Client: The target is an anti-sigma factor antagonist: MISHLTQGSLCAHYKGRKMLAEIRQREGIIVIRPTGRMIGAANAELRQQITEELEEHFEAPKVLFNLEAVTRMDSSGLGTLVSAHVTTSRKGGRTALVNAGAHIRNLLVLGRLMTVFETYETEDEAVLAMTAE

The starting binder is this nanobody: QVQLQESGGGLVQAGGSLRLSCAASGSTFGIDRMGWYRQAPGKEREFVATIRRDGSAGYADSVKGRFTISRDNAKNTVYLQMNSLKPEDTAVYYCAVVVPLDSRGYYYLRYWGQGTQVTVSS

Modelled complex:
Amino acid sequence: MISHLTQGSLCAHYKGRKMLAEIRQREGIIVIRPTGRMIGAANAELRQQITEELEEHFEAPKVLFNLEAVTRMDSSGLGTLVSAHVTTSRKGGRTALVNAGAHIRNLLVLGRLMTVFETYETEDEAVLAMTAE
Amino acid sequence: QVQLQESGGGLVQAGGSLRLSCAASGSTFGIDRMGWYRQAPGKEREFVATIRRDGSAGYADSVKGRFTISRDNAKNTVYLQMNSLKPEDTAVYYCAVVVPLDSRGYYYLRYWGQGTQVTVSS
């Protein structure tokens, strides 16, 4: 039951404890910064959060994943990124990744996804590239 | 700070119409997007519609052509006109608003209402 989400959602989102992802906007780019482990069933809530944000952006959204705070990722976590990419592409938008650690880059290689996502070294670099269009 | 109050839910026959309202009060300066979500028992909350301050709107595919979202910026109120209602539209409908936390718009919060029940009988 989510009948009292106003206060609970504010506390969970605002307090930053076991936060699934910090979502913010920068220069018209939706920046999504997941925190912690993106493994197994834990991805369900994260995927819901991301889906809700993307649905509200109905015109060619620009989405940037900042993966600096992701400590672990498995194939389910990779699926979360792919799902966001598919949703974004259907709306005519684009997705990019920054700060993907070696373990995440290895997963992208194994999944044959290195060319699916634009990748940049820093958030500043990504924002400049995505707003230059 | 932001308090949301939905109204307008109820029981209606299939094919009928309802109009939902959601008034925002409190620290309402700078409200950006306002919208509607719904959750049926045992299902995940799903997106229904959103409207920006400039009046541009987006809809879930399942409601396009049947539902119309609108807003009154002076009253900080969002509306959902629901026509041609179907039993599968039965859910608790939640209002959501997005408020920026800083002047640059880098961070924002989403506030949710308590929900209003919509029941569509066949």

Where do they meet?

Consultant: The site spans the target's acidic helix (E52, E53, E55, E56), the adjoining H57 and F58, and a strand from E22 to Q25. Binder R33 and R110 form salt bridges with E53 and E56, framework residues Y37, R45 and F47 meet the same helix, and CDR3 follows the strand. Numbering is sequential along each chain, with no antibody scheme. All structures and outcomes here are computed, and none has experimental support.

Client: What about R to Q at position 33 with Y to N at position 108?

Consultant: R33 pairs with target E53 and E56, while Y108 lies against target R24 and hydrogen-bonds to E53. The variant is predicted to impair binding, and no reliable pose emerges. Lost charge pairing or lost aromatic packing could be responsible.

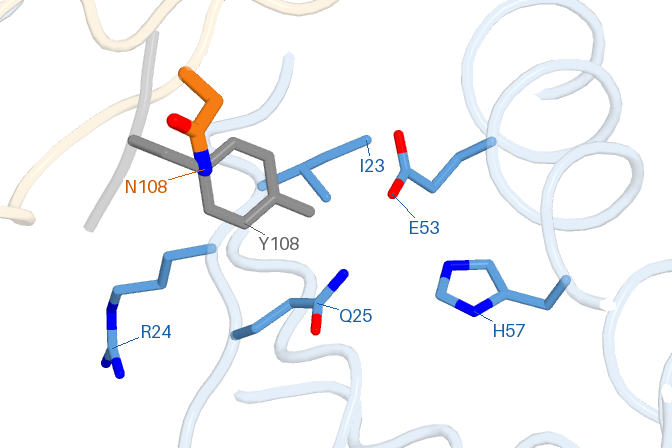
Y to N at position 108 near target R24 and E53, with the old side chain gray, the new one orange and target residues blue. Here and below, any dashes link polar atoms that lie close in one sampled model; the text counts only contacts that most of the models share.

Client: And L to Y at position 101 with Y to M at position 108?

Consultant: In CDR3, L101 has no steady partner, and Y108 contacts target R24 and E53. The calculation favors this pair, making it the best design so far. In a shifted pose, M108 forms a backbone hydrogen bond with target I23 and rests on Q25. Y101 grazes target L10 and E22, and binder W112 gains packing against target E52. Flexible methionine may let the loop settle along the strand, though neither mutation is tested alone.

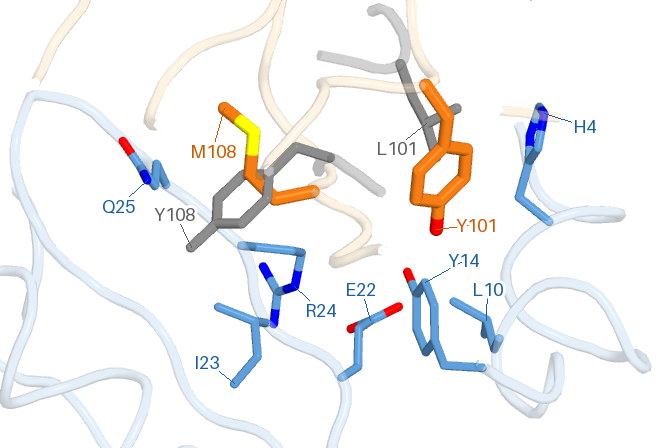
Y to M at position 108 and L to Y at position 101, near target L10, E22, I23 and Q25.

Client: How about A to G at position 57 with Y to F at position 101?

Consultant: A57 in CDR2 skims target F58, and Y101 skims target L10 and E22. The result is predicted to be neutral, so neither is kept. F101 meets target H4 in a shifted pose, and binder F47 replaces R52 against F58. The tyrosine hydroxyl seems dispensable here.

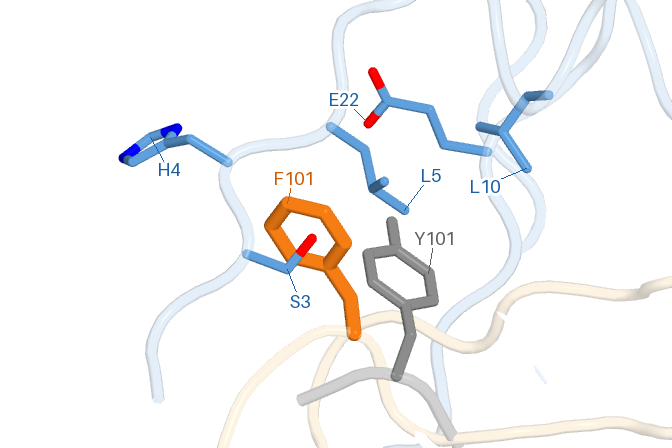
Y to F at position 101, near target H4, L10 and E22.

Client: What happens with R to M at position 33 and S to G at position 56?

Consultant: R33 bridges target E53 and E56, while S56 in CDR2 lightly touches target F58. Predicted affinity falls sharply, with no dependable pose. Methionine is long but uncharged, so the missing salt bridges are a likely cause, although glycine could also loosen CDR2.

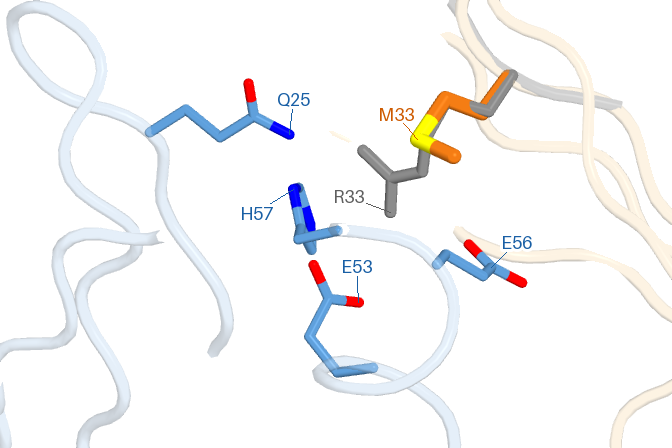
R to M at position 33, overlaid on the earlier pose beside target E53 and E56.

Client: And T to W at position 50 with Y to K at position 106?

Consultant: T50 in CDR2 sits against target E56 and F58, and Y106 in CDR3 shares a backbone hydrogen bond with target Q25. This variant is strongly disfavored by the calculation and cannot be placed reliably. Tryptophan may overfill the threonine's space, but the lysine could contribute too.

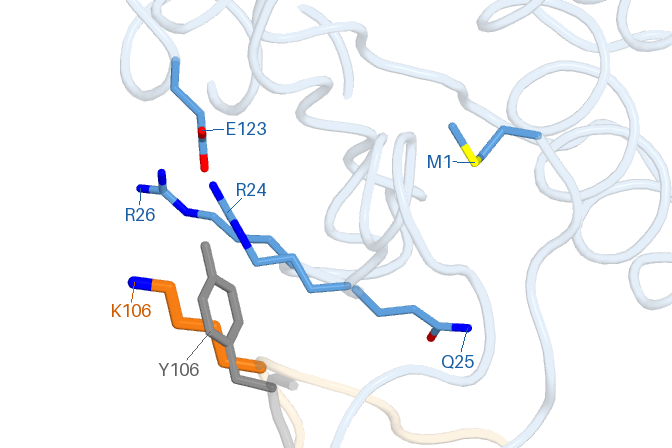
Y to K at position 106, near target R24, Q25 and R26.

Client: What does T to H at position 50 do alone?

Consultant: It replaces that same threonine against target E56 and F58, and is predicted to destabilize the complex greatly. No convincing pose remains, suggesting that this spot has little room for a ring.

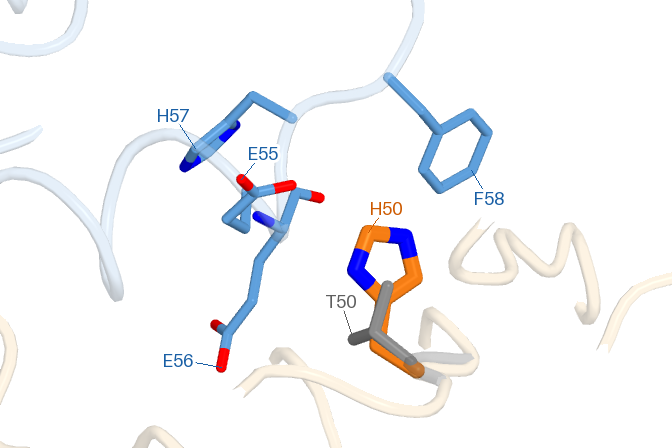
T to H at position 50, overlaid on the earlier pose beside target E56 and F58.

Client: And Y to V at position 107?

Consultant: Y107 in CDR3 lies against target E22 and R24. Predicted affinity rises markedly, and V107 joins the best design so far. Valine touches the same two residues, so the contacts don't explain the gain. Its branched side chain favors an extended backbone, which may support the strand pairing on either side.

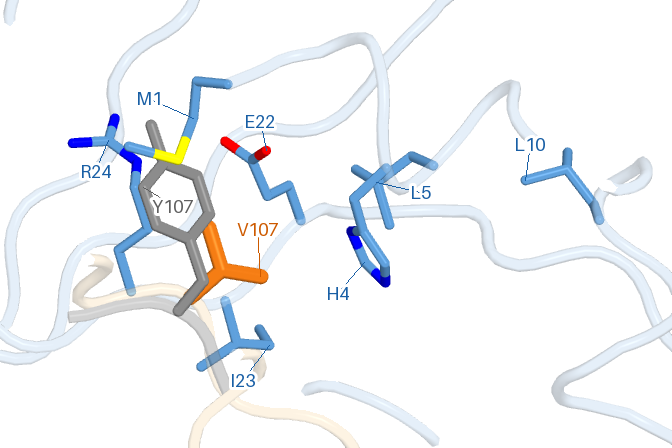
Y to V at position 107, near target E22, I23 and R24.

Client: What about R to E at position 33 with Y to M at position 101?

Consultant: R33 now hydrogen-bonds to target H57 besides bridging E53 and E56, and Y101 rests on target H4. The pair is predicted to be highly deleterious, leaving no trustworthy pose. Placing an acid beside two target glutamates probably turns attraction into repulsion, though the methionine's share is unknown.

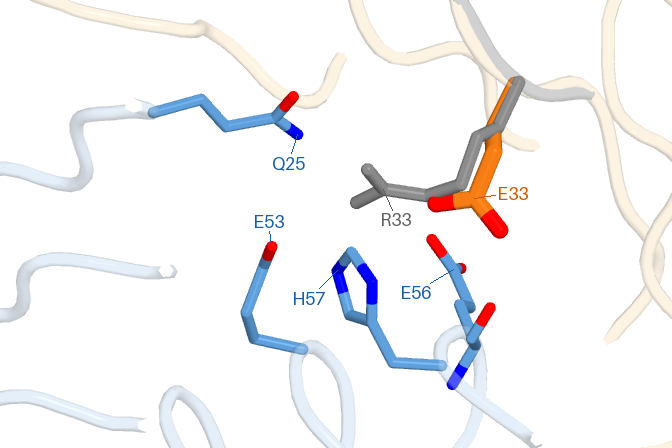
R to E at position 33, overlaid on the earlier pose beside target E53, E56 and H57.

Client: How do R to M at position 52 and A to W at position 57 fare?

Consultant: In CDR2, R52 leans on target F58, which A57 only brushes. Predicted binding is essentially unchanged, and neither is adopted. M52 grazes target E56 and H57, W57 still only brushes F58, and a shifted pose lets binder D32 hydrogen-bond to target Q25. Position 57 may be exposed enough to accept very different sizes.

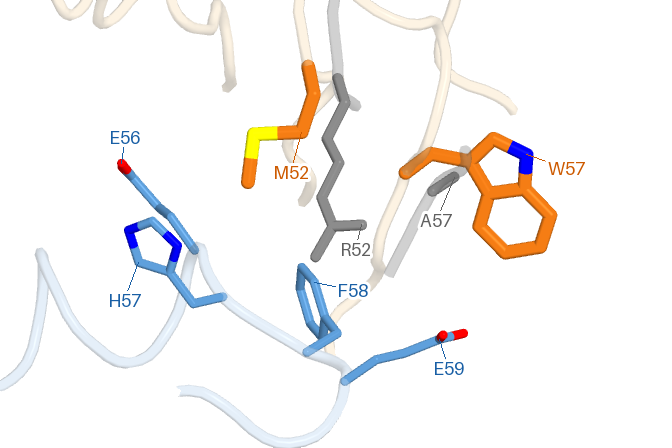
R to M at position 52 and A to W at position 57, near target E56, H57 and F58.

Client: And S to W at position 56?

Consultant: S56 makes glancing contact with target F58. The mutation is predicted to impair binding severely. W56 and binder F47 now press against F58, while R52 loses that contact. The exchange of R52 for F47 also appears in a neutral variant, so it hardly explains the loss. Perhaps the bulky ring strains CDR2.

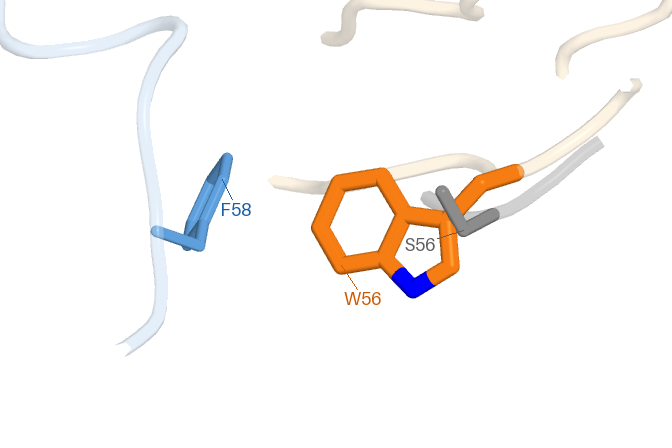
S to W at position 56, beside target F58.

Client: What about R to N at position 33 with L to Q at position 109?

Consultant: R33 engages target E53, E56 and H57, whereas L109 in CDR3 currently has no steady partner. The calculation strongly disfavors the variant and yields no reliable pose. Asparagine is short and neutral. Every replacement of R33 comes with another mutation, but their shared losses suggest its charge and reach matter.

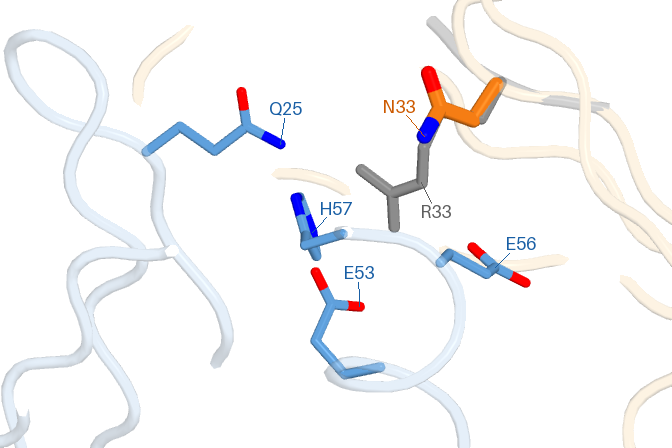
R to N at position 33, overlaid on the earlier pose beside target E53, E56 and H57.

Client: And R to D at position 52 with M to T at position 108?

Consultant: R52 rests on target F58, while M108 bonds to the backbone of target I23 and contacts Q25. Together the mutations are predicted to destabilize the complex. T108 adds a hydrogen bond to I23 but loses Q25, D52 finds no steady partner, and binder Y37 loses its packing on target E56 as the pose shifts. Reduced packing or an aspartate near an acidic surface may outweigh the extra bond.

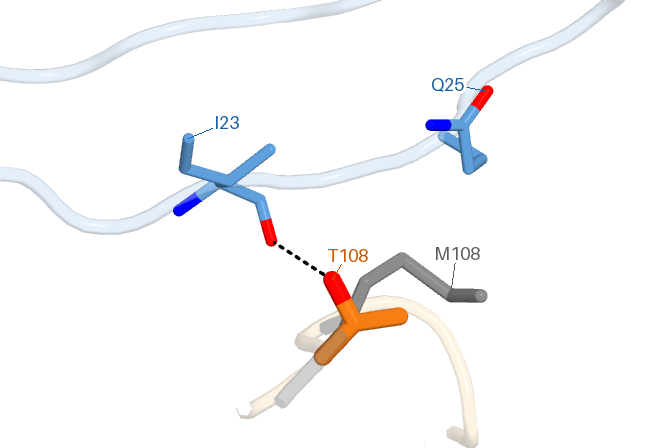
M to T at position 108, beside target I23 and Q25.

Client: How about D to N at position 32 with L to F at position 109?

Consultant: D32 in CDR1 just reaches target Q25, and L109 lacks a steady contact. Predicted affinity falls. The pose shifts, yet N32 still just reaches Q25 and F109 gains no partner, so the contacts leave this unexplained.

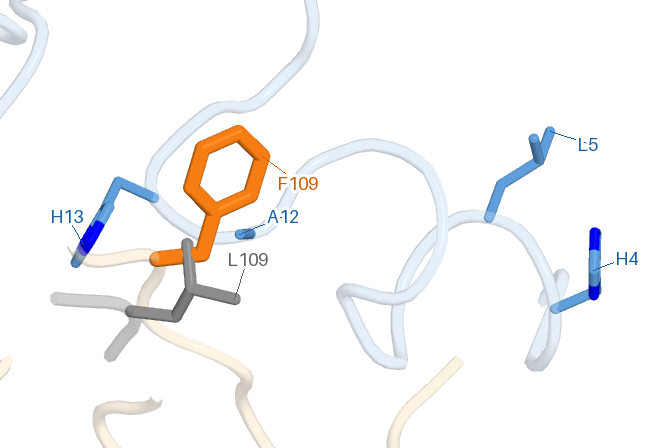
L to F at position 109, near target H4, L5, A12 and H13.

Client: What happens with G to W at position 58 and G to L at position 105?

Consultant: Binder G58 in CDR2 brushes target F58, and G105 in CDR3 has no steady contact. The variant is predicted to be strongly deleterious. W58 lies against F58, L105 grazes target R24, and binder R52 trades F58 for a hydrogen bond to target H57. Either glycine may provide space or backbone freedom that a large residue removes.

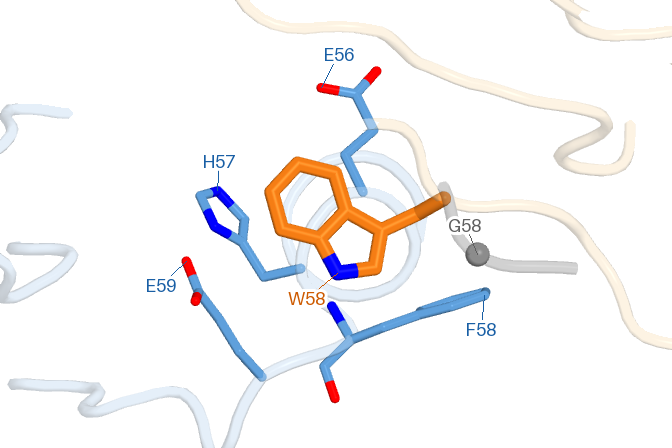
G to W at position 58, near target E56, H57 and F58.

Client: And R to Y at position 52 with Y to F at position 59?

Consultant: R52 contacts target F58, while Y59, also in CDR2, has no steady partner. This pair is predicted to improve binding, and both enter the best design so far. In a shifted pose, Y52 hydrogen-bonds to target H57 and the backbone of E56. Binder F47 gains packing against target F58, which F59 skims. The new hydrogen bonds plausibly help, but the two mutations' effects can't be separated.

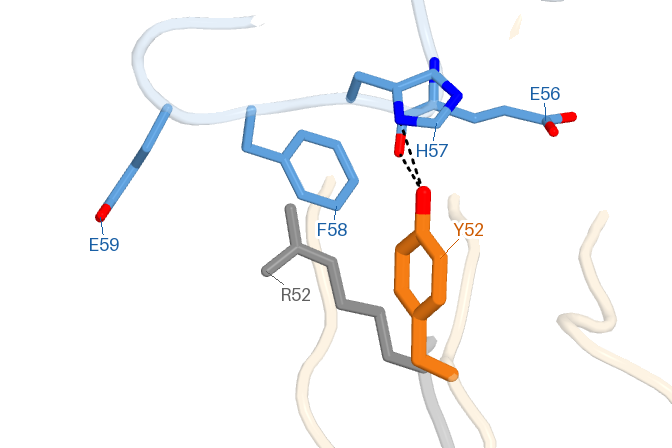
R to Y at position 52, near target E56, H57 and F58.

Client: What about R to G at position 104?

Consultant: R104 in CDR3 makes no lasting target contact. The mutation is predicted to be neutral and isn't carried forward. Although the pose shifts, glycine makes no steady contact either, suggesting this side chain contributes little.

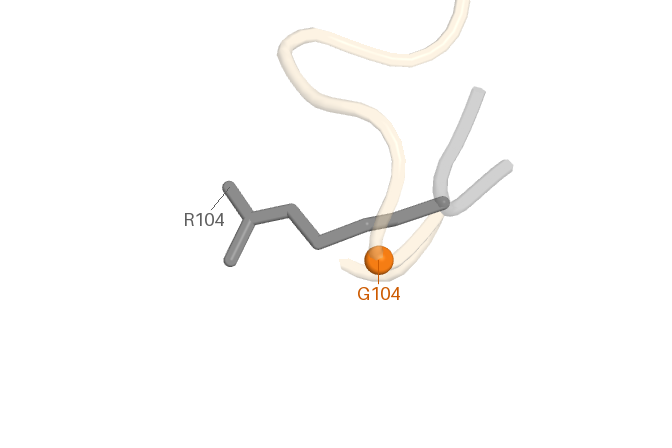
R to G at position 104, with no target residue close enough to draw.

Client: And G to R at position 58 with Y to S at position 101?

Consultant: G58 grazes target F58, and Y101 now rests on target Y14. The calculation disfavors this variant. R58 hydrogen-bonds to the backbones of target E55 and H57 and packs along E56 to F58, but approaches the target's positively charged K91. S101 loses Y14. As the pose shifts, binder Y52 and S56 replace F47 and T50 against F58, and Y52 loses its bond to H57. Repulsion and displaced contacts may outweigh the additions.

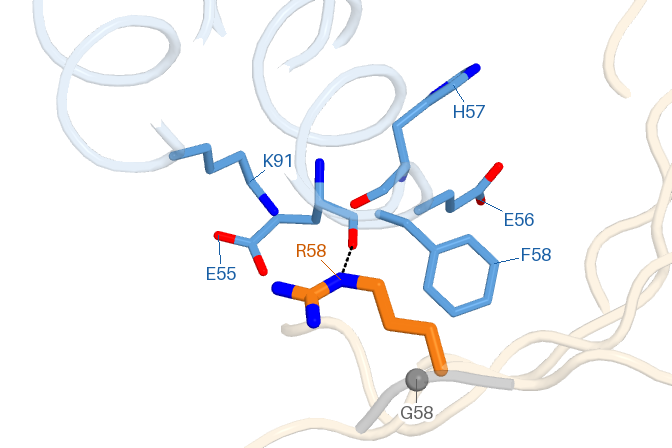
G to R at position 58, near target E55, H57, F58 and K91.

Client: Which design is best overall?

Consultant: The one carrying Y52, F59, Y101, V107 and M108. It has a confidently modelled interface and is predicted to bind far better than the start: QVQLQESGGGLVQAGGSLRLSCAASGSTFGIDRMGWYRQAPGKEREFVATIYRDGSAGFADSVKGRFTISRDNAKNTVYLQMNSLKPEDTAVYYCAVVVPYDSRGYVMLRYWGQGTQVTVSS

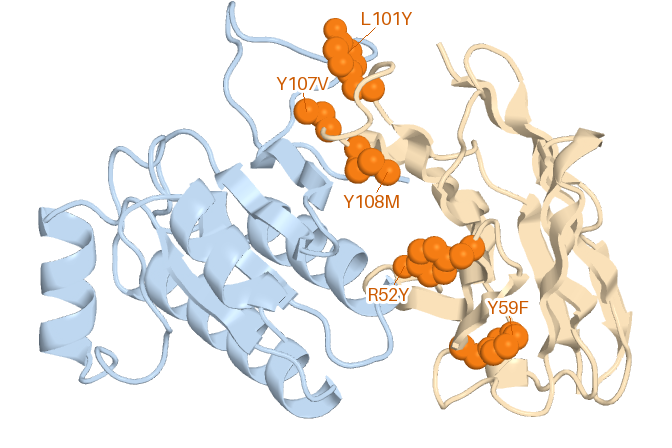
The final complex, with the target pale blue, the binder pale orange and side chains that differ from the start as orange spheres.

Client: So what does this target want from a binder?

Consultant: The predictions favor positive charge facing the acidic helix: binder R33 and R110 against target E53 and E56, and R45 against target E52. The binder's aromatic Y37, F47 and W112 pack around those pairs.

Along the target strand, they favor backbone hydrogen bonds from binder positions 106 and 108, with compact valine at 107 and methionine at 108, while Y101 and L109 cover target Y14. Near target H57 and F58, they favor a small threonine at binder position 50 and a hydrogen-bonding tyrosine at 52, accompanied by F59.

They argue against bulky residues at binder positions 50 and 56 and, from paired mutations only, against enlarging G58 or removing the charge of R33. Positions 57 and 104 appear more forgiving. Extra contacts alone don't ensure better predicted binding, especially when they displace existing ones.